The binder covers a patch of the bacterial protein GlcG built around an exposed β-strand edge. Helices and loops flank that strand, offering hydrophobic side chains with charged ones scattered around them. The binder, an 83-residue miniprotein, lays its third strand along the edge and rests its second helix on the adjoining surface.

Target sequence: MITRQALKLNWEGTNRILQAAVRKVQEGDIPMSIAIVDEGCHLLGFARTDGGKPHNIRIALAKARAAASNRKPTGKISSTGQPLDDHLAIAIPLAAGTDMYVTFAGGLPIMVDGHCVGGVGVSGGPAEQDLEVAHAGIAALTPERT

Starting binder sequence: SRDSEFRLILPDGSRAYAIYRNGVAVILFNPDDEPKPDRRLEARVTPLLLDRVGRGVDVADIAPEIARRLGARLKVLREEESR

Here is the predicted structure of the unmutated complex.
Amino acid sequence: MITRQALKLNWEGTNRILQAAVRKVQEGDIPMSIAIVDEGCHLLGFARTDGGKPHNIRIALAKARAAASNRKPTGKISSTGQPLDDHLAIAIPLAAGTDMYVTFAGGLPIMVDGHCVGGVGVSGGPAEQDLEVAHAGIAALTPERT
Amino acid sequence: SRDSEFRLILPDGSRAYAIYRNGVAVILFNPDDEPKPDRRLEARVTPLLLDRVGRGVDVADIAPEIARRLGARLKVLREEESR
């Protein structure tokens, strides 16, 4: 066997995440940008609410890509969960590409059945509010409330 | 800005949807149309997305330009008249 099967997020899943995330942004006062990428960091969907700042477009994408690539929430932490020194927090995005990696909060991996199928990145507000939007988006993949 | 919904149909048959409604701009790719190892649709659209939507340009205004640059056909799915 020289191949494997992989789960891929489809259009319906991407749309559910975006619609729920946008609704969450609209419940607040802060305009935001939301990016969804697949597990290879390719853009699947994007949303921007009016008033969003231009730099938040690129930051949302970088958050989504970093979360998908690392399969972890974005933050000032290593891949093993240890805090990063300040110089590494700057150096890693420079080495990986500033469009691929950030070391601050606002990106979440999209996990389905133990597999990472992509990432969500949200930018526009304080980290807590960006994460509330990202979590609201991902929660829409599981329509049952338990 | 004017509520609108467009489909971009590239020469390879792959599709992207561009929607503007109630102050929200959305762009979606249909991954079921994706060419297997070559992510050319996404790679060609992402720079245009970052340049135009990041500058606050309305989706209805940028969809024809994106279609021209990519050689895509633009299909209007919904457009609100009148305001």

Every structure and outcome here comes from computation, and no affinity has been measured. Each variant is made from, and compared with, the best design so far, called the template. Replacements are always in the binder.

## Glu42→Gln

What happens when Glu42, in the binder's second helix, loses its charge? It lies against target His42 and hydrogen-bonds to the backbone of target Leu43.

Computed binding goes up sharply, and this variant becomes the template. Glutamine keeps the hydrogen bond but leaves target His42, while binder Leu50 takes over from Leu49 against target Phe46. A neutral amide may be cheaper to bury here than a carboxylate.

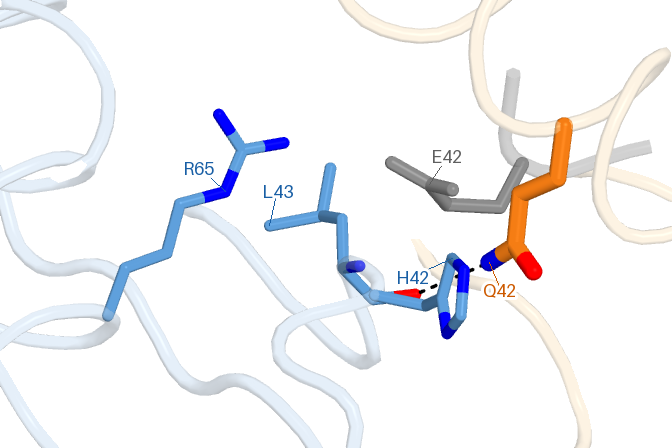
Glu42→Gln, with the old side chain in gray, the new one in orange, and target His42, Leu43 and Arg65 in blue. These views use one predicted model apiece and draw its polar contacts as dashes; the text counts only contacts that most of the models share.

## Phe29→Thr

Can threonine stand in for Phe29? This third-strand residue rests on target Leu43 and pairs its backbone with target Leu44.

The modelled interaction gets much weaker. Threonine keeps the pairing and hydrogen-bonds to the backbone of both target residues, but these polar contacts apparently cannot repay the loss of the ring's hydrophobic packing.

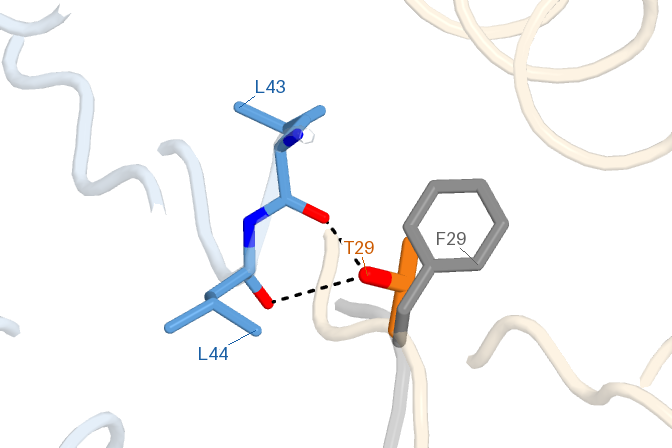
Phe29→Thr beside target Leu43 and Leu44.

## Pro47→Asp

What does aspartate do in place of Pro47, a second-helix residue with no lasting target contact?

It is expected to help, and it joins the template. Asp47 forms a salt bridge with target Arg58. That charge pairing is a likely reason, though removing a proline may also steady the helix.

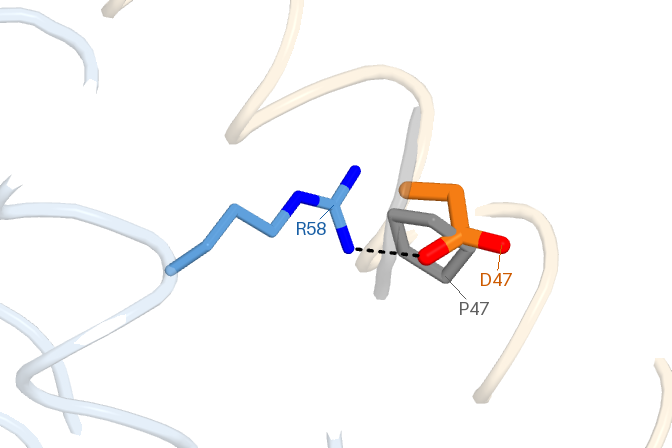
Pro47→Asp beside target Arg58.

## Val24→Gln + Ile27→Val + Val53→Gln

How does the binder take changes to strand and helix together? On the strand, Val24 touches target Val22, and Ile27 meets target Phe46 through both backbone and side chain. On the helix, Val53 leans on target Arg48 and hydrogen-bonds to it through the backbone.

Computed binding falls steeply, and the binder can no longer be placed reliably. All three replacements reduce hydrophobic surface, which may matter, but none can be blamed individually.

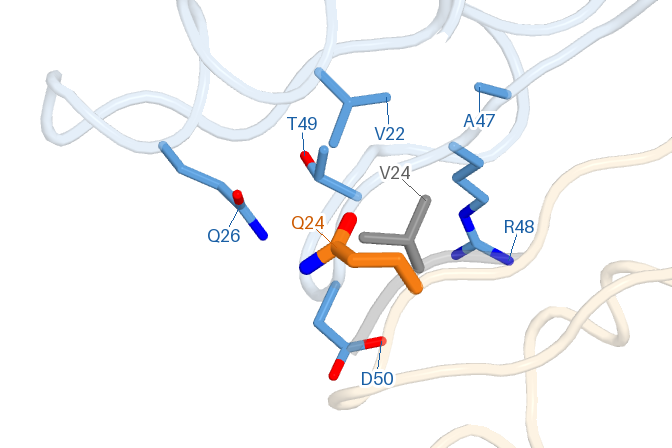
Val24→Gln with target Val22, Gln26 and Ala47 through Asp50.

## Gly54→Val

What follows when Gly54, in the binder's second helix, acquires a branched side chain? The glycine only grazes target Pro54 and Ile57.

The replacement is expected to hurt, even though valine packs against both target residues. Perhaps glycine allows a close approach or a backbone shape that a larger residue disturbs.

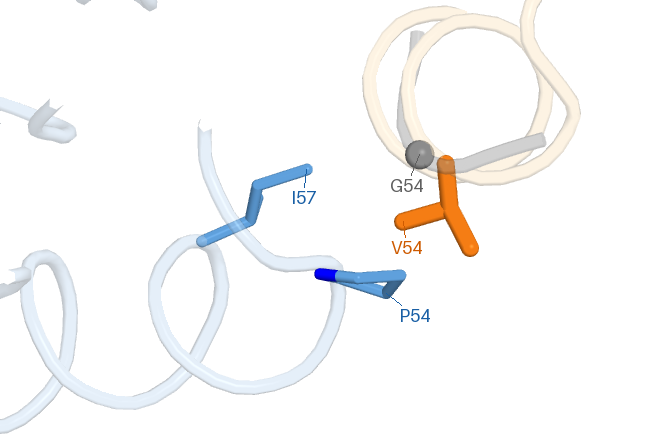
Gly54→Val beside target Pro54 and Ile57.

## Tyr20→Ala + Val24→Phe + Ile27→Lys

What if the binder's sheet loses one ring, gains another and takes on a charge? Tyr20, in the second strand, touches and hydrogen-bonds to target Asp50. Val24 sits against target Val22, and Ile27 pairs with target Phe46.

The modelled interaction weakens greatly. Ala20 loses contact, Phe24 merely brushes the surface, and Lys27 lies by target Trp11, Asn15 and Leu18. Backbone bonds to target Arg48 and Asp50 disappear, and binder Val26 and Leu28 now pair with target Phe46 and Leu44. The strand has slipped out of register, a plausible cause that cannot be traced to one replacement.

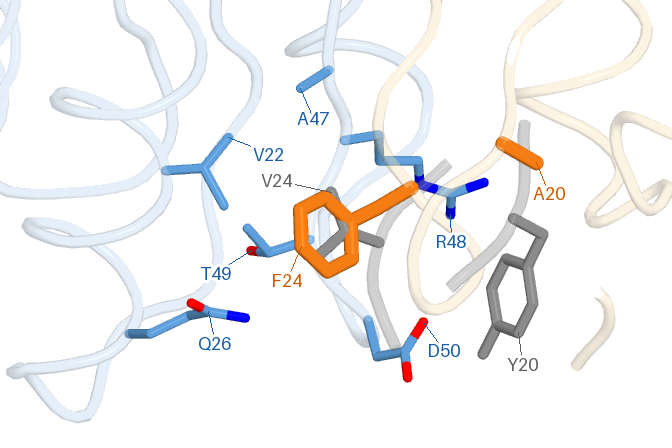
Val24→Phe + Tyr20→Ala with target Val22, Gln26 and Ala47 through Asp50.

## Val24→Glu

How does a charge fare at binder position 24, where valine meets target Val22?

Computed binding drops a long way. Glutamate still reaches target Val22, touches target Thr49 and hydrogen-bonds to target Gln26, but binder Tyr20 and Gly23 both let go of target Asp50. A longer, acidic side chain probably suits this hydrophobic spot poorly, and it may repel that aspartate.

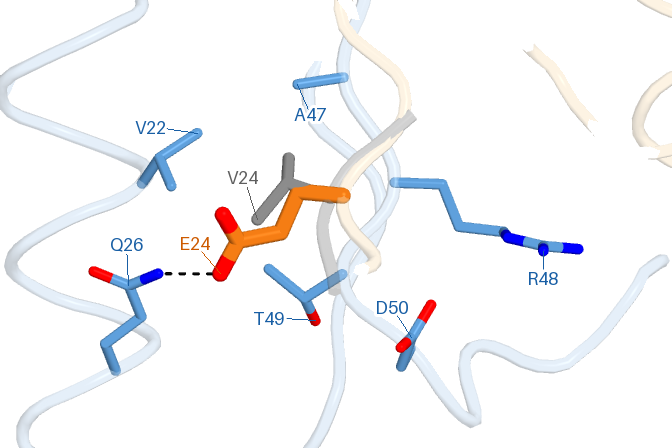
Val24→Glu among target residues including Val22, Gln26, Thr49 and Asp50.

## Val24→Ile + Asp32→Ile + Arg39→Tyr

What comes of making three positions more hydrophobic? Val24 contacts target Val22. Asp32, in the first helix, touches target Asn10 and bonds to the backbone of target Trp11. Arg39, in the second, forms a salt bridge with target Asp38 and lies on target His42.

Computed binding stays about level, and the template is kept. Ile24 touches target Val22 and Gln26, Ile32 has no stable partner, and Tyr39 retains target His42 without the salt bridge. Gains and losses may cancel, or each may be small.

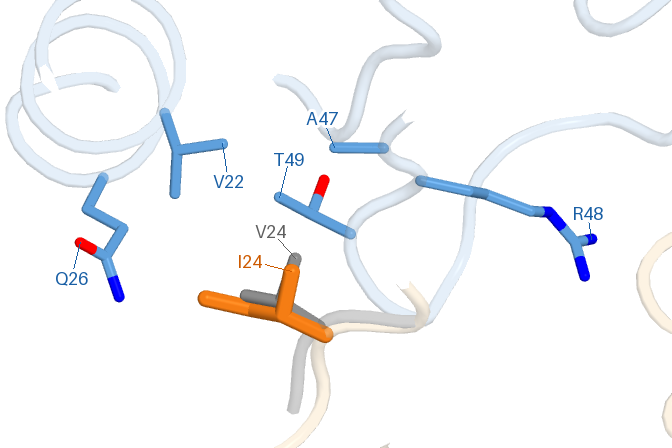
Val24→Ile with target Val22, Gln26 and Ala47 through Thr49.

## Leu28→Phe + Gln42→Leu + Leu50→Trp

How does the interface respond to two new rings and a leucine? Binder Leu28 touches target Trp11 and Leu18, Gln42 bonds to the backbone of target Leu43, and Leu50 rests against target Phe46 and Ile57.

The combination is expected to hurt badly, and no dependable bound arrangement emerges. The rings may crowd their sites, and leucine cannot make glutamine's side-chain hydrogen bond, but these possibilities cannot be separated.

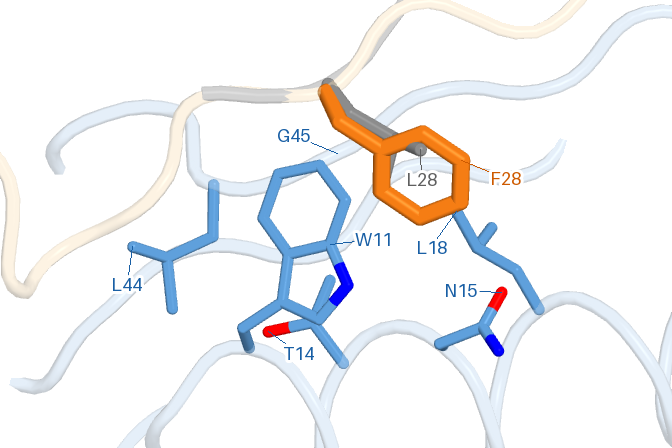
Leu28→Phe among target residues including Trp11, Asn15, Leu18 and Leu44.

## Asn30→Leu

Binder Asn30 lies against target Trp11 from the loop after the third strand. What does leucine do there?

The modelled interaction becomes far weaker. Leucine still touches the tryptophan, but binder Tyr17 and Pro31 lose it, and Pro31 also leaves target Asn10. Asparagine may support a turn that holds these neighbours in place.

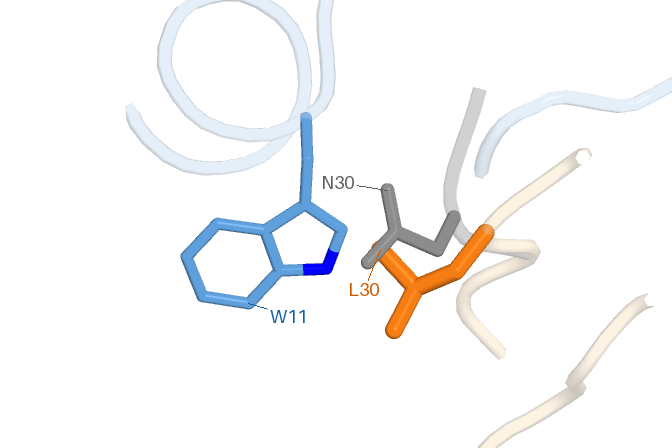
Asn30→Leu beside target Trp11.

## Ala25→Gln

Does a longer side chain matter at Ala25, whose backbone pairs the third strand with target Arg48?

It makes little difference to computed binding and is not carried forward. Glutamine preserves the pairing and adds a hydrogen bond to the same arginine, perhaps worth no more than the bonds to water it replaces.

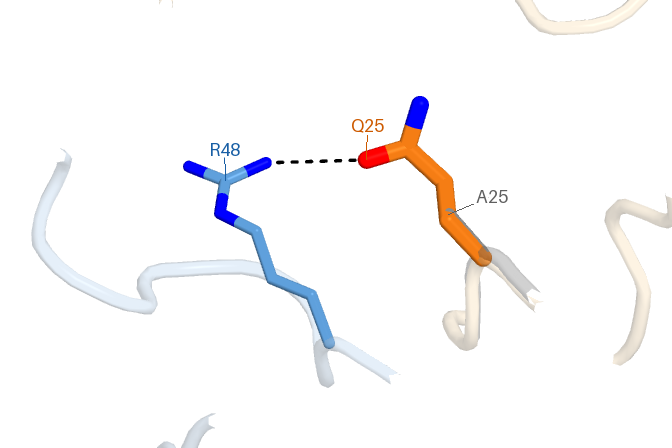
Ala25→Gln beside target Arg48.

## Val26→Thr

What about a hydroxyl in place of a methyl at Val26, a third-strand residue that skims target Leu18, Phe46 and Ala47?

The modelled interaction is essentially unchanged, so the template stands. Threonine makes the same faint contacts, probably because it shares valine's size and branched shape.

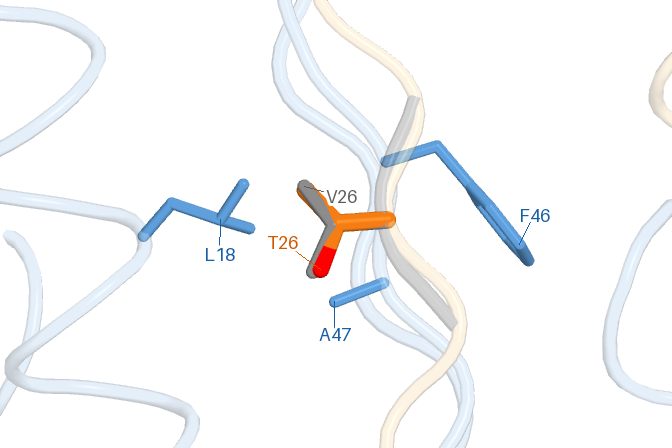
Val26→Thr with target Leu18, Phe46 and Ala47.

## Gly54→Glu

How does a flexible, charged residue compare with binder Gly54, which lightly touches target Pro54 and Ile57?

Computed binding goes down. Glutamate settles against both, with no salt bridge to nearby target Arg58. Since valine fares similarly, the cost seems to lie in giving up glycine more than in the chemistry of the newcomer.

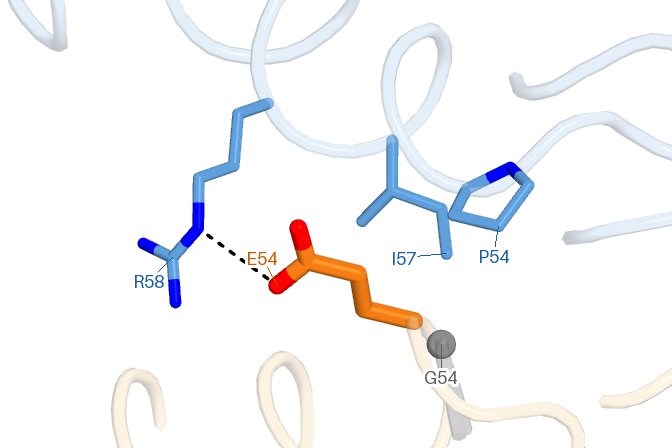
Gly54→Glu with target Pro54, Ile57 and Arg58.

## Val26→Leu + Leu28→Asp + Pro31→Glu

What do a longer strand residue and two acids do near the target's tryptophan? Val26 grazes target Leu18, Phe46 and Ala47, and Leu28 contacts target Trp11 and Leu18. Pro31, in the first helix, nestles against target Asn10, Trp11 and Leu44.

A large loss of binding is predicted, and the binder shifts. Leu26 now occupies the patch around target Trp11 and Leu18, Asp28 bonds to that tryptophan's backbone, and Glu31 scarcely reaches target Lys8. Binder Tyr20 and Gly23 lose target Asp50. Putting charges on a hydrophobic patch could drive the move, though no single replacement is isolated.

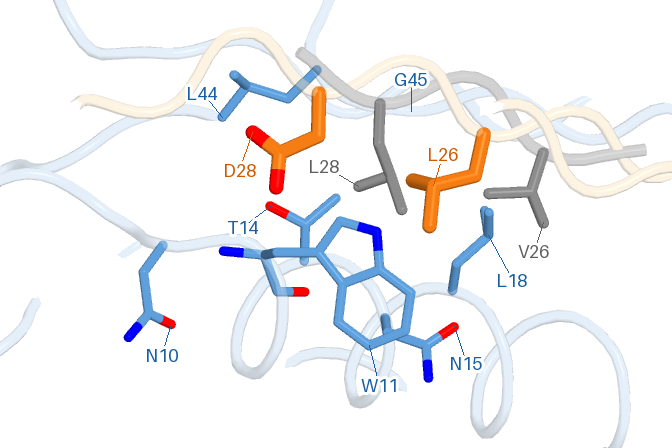
Val26→Leu + Leu28→Asp near target Trp11, Thr14, Asn15 and Leu18, with the old binder superimposed on the new pose.

## Ile27→Leu

Does moving a branch point matter? Binder Ile27 lies against target Phe46 and pairs with its backbone.

The modelled interaction gets stronger, and Leu27 enters the template. The backbone bond remains, while the side chain now meets target Leu43. Leucine's shape may simply fit this hydrophobic stretch more comfortably.

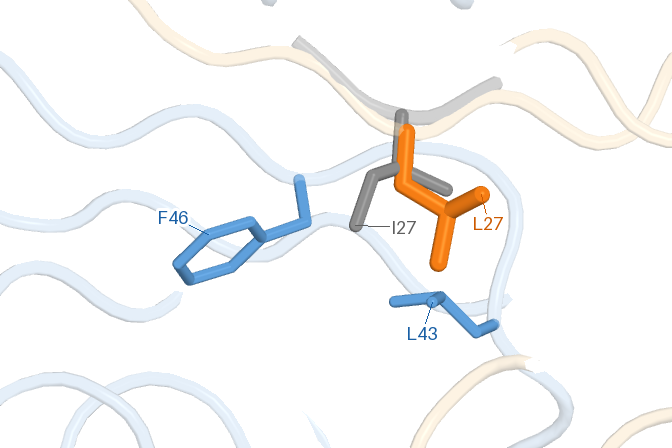
Ile27→Leu beside target Leu43 and Phe46.

## Gly54→Tyr

What does an aromatic ring do at binder Gly54, just within reach of target Pro54 and Ile57?

It lowers computed binding. Tyrosine finds no lasting contact, and the helix's other contacts rearrange: Asp47 loses its salt bridge to target Arg58, and Leu50 leaves target Phe46. This again suggests that glycine helps the helix sit well.

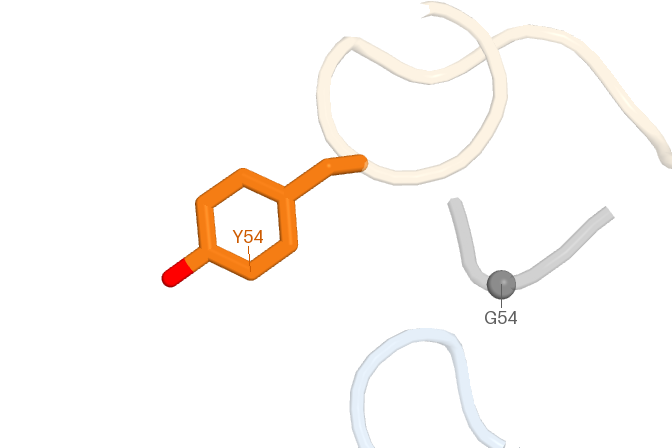
Gly54→Tyr, with the old binder superimposed on the new pose and no target residue near enough to draw.

## Pro37→Met + Leu49→Phe + Pro64→Arg

What happens when the replaced residues have no steady hold on the target? Pro37 is in a binder loop, Leu49 in the second helix and Pro64 in the third.

Computed binding rises, and all three replacements are kept. Phe49 packs against target Phe46, while Met37 and Arg64 make no lasting contact. Binder Glu34 gains a salt bridge to target Lys8, although it also nears the like charges of target Asp38 and Glu39. The aromatic contact is a plausible contributor, but replacing the prolines could act indirectly.

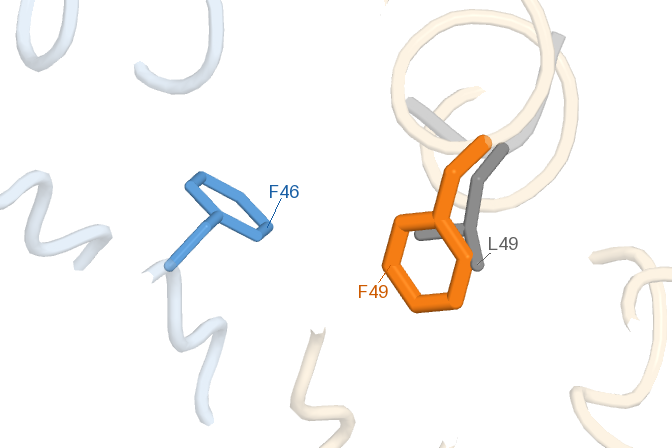
Leu49→Phe beside target Phe46.

## What the target wants

The best design overall carries Pro37→Met + Leu49→Phe + Pro64→Arg on top of Glu42→Gln + Pro47→Asp + Ile27→Leu. Its computed binding is far stronger than that of the start, and its interface is predicted with confidence.

Final binder sequence: SRDSEFRLILPDGSRAYAIYRNGVAVLLFNPDDEPKMDRRLQARVTDLFLDRVGRGVDVADIAREIARRLGARLKVLREEESR

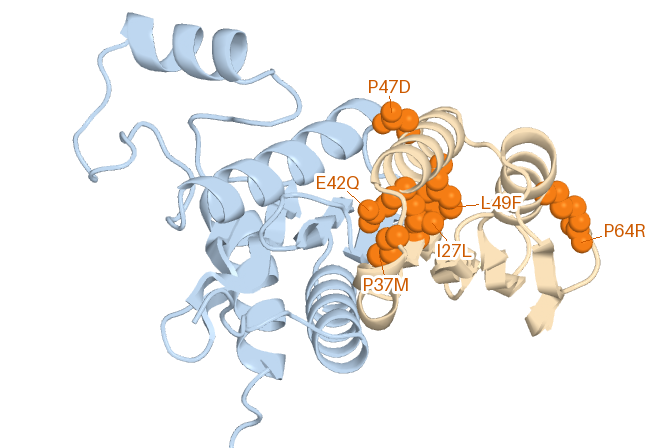
The final complex, with the target in pale blue, the binder in pale orange and side chains that differ from the start as orange spheres.

The predictions favor a binder strand held in register, with the backbones of positions 23, 25, 27 and 29 paired to target Asp50, Arg48, Phe46 and Leu44. Along it, they prefer a compact hydrophobic residue at 24, leucine at 27 and phenylalanine at 29, while tolerating glutamine at 25 and threonine at 26. Around target Trp11, the favored arrangement keeps binder Tyr17, Leu28, Asn30 and Pro31.

On the binder's second helix, they favor neutral glutamine at 42, aspartate at 47 facing target Arg58, and glycine at 54. Hydrophobic residues at 49 and 50 cover target Phe46 in the best design, though neither position is tested alone.

In the binder, the predictions argue against an acid at 24, threonine at 29, leucine at 30 and larger residues at 54, as well as combinations that shift the strand. An added contact is no guarantee of better computed binding, especially when neighbouring residues lose theirs.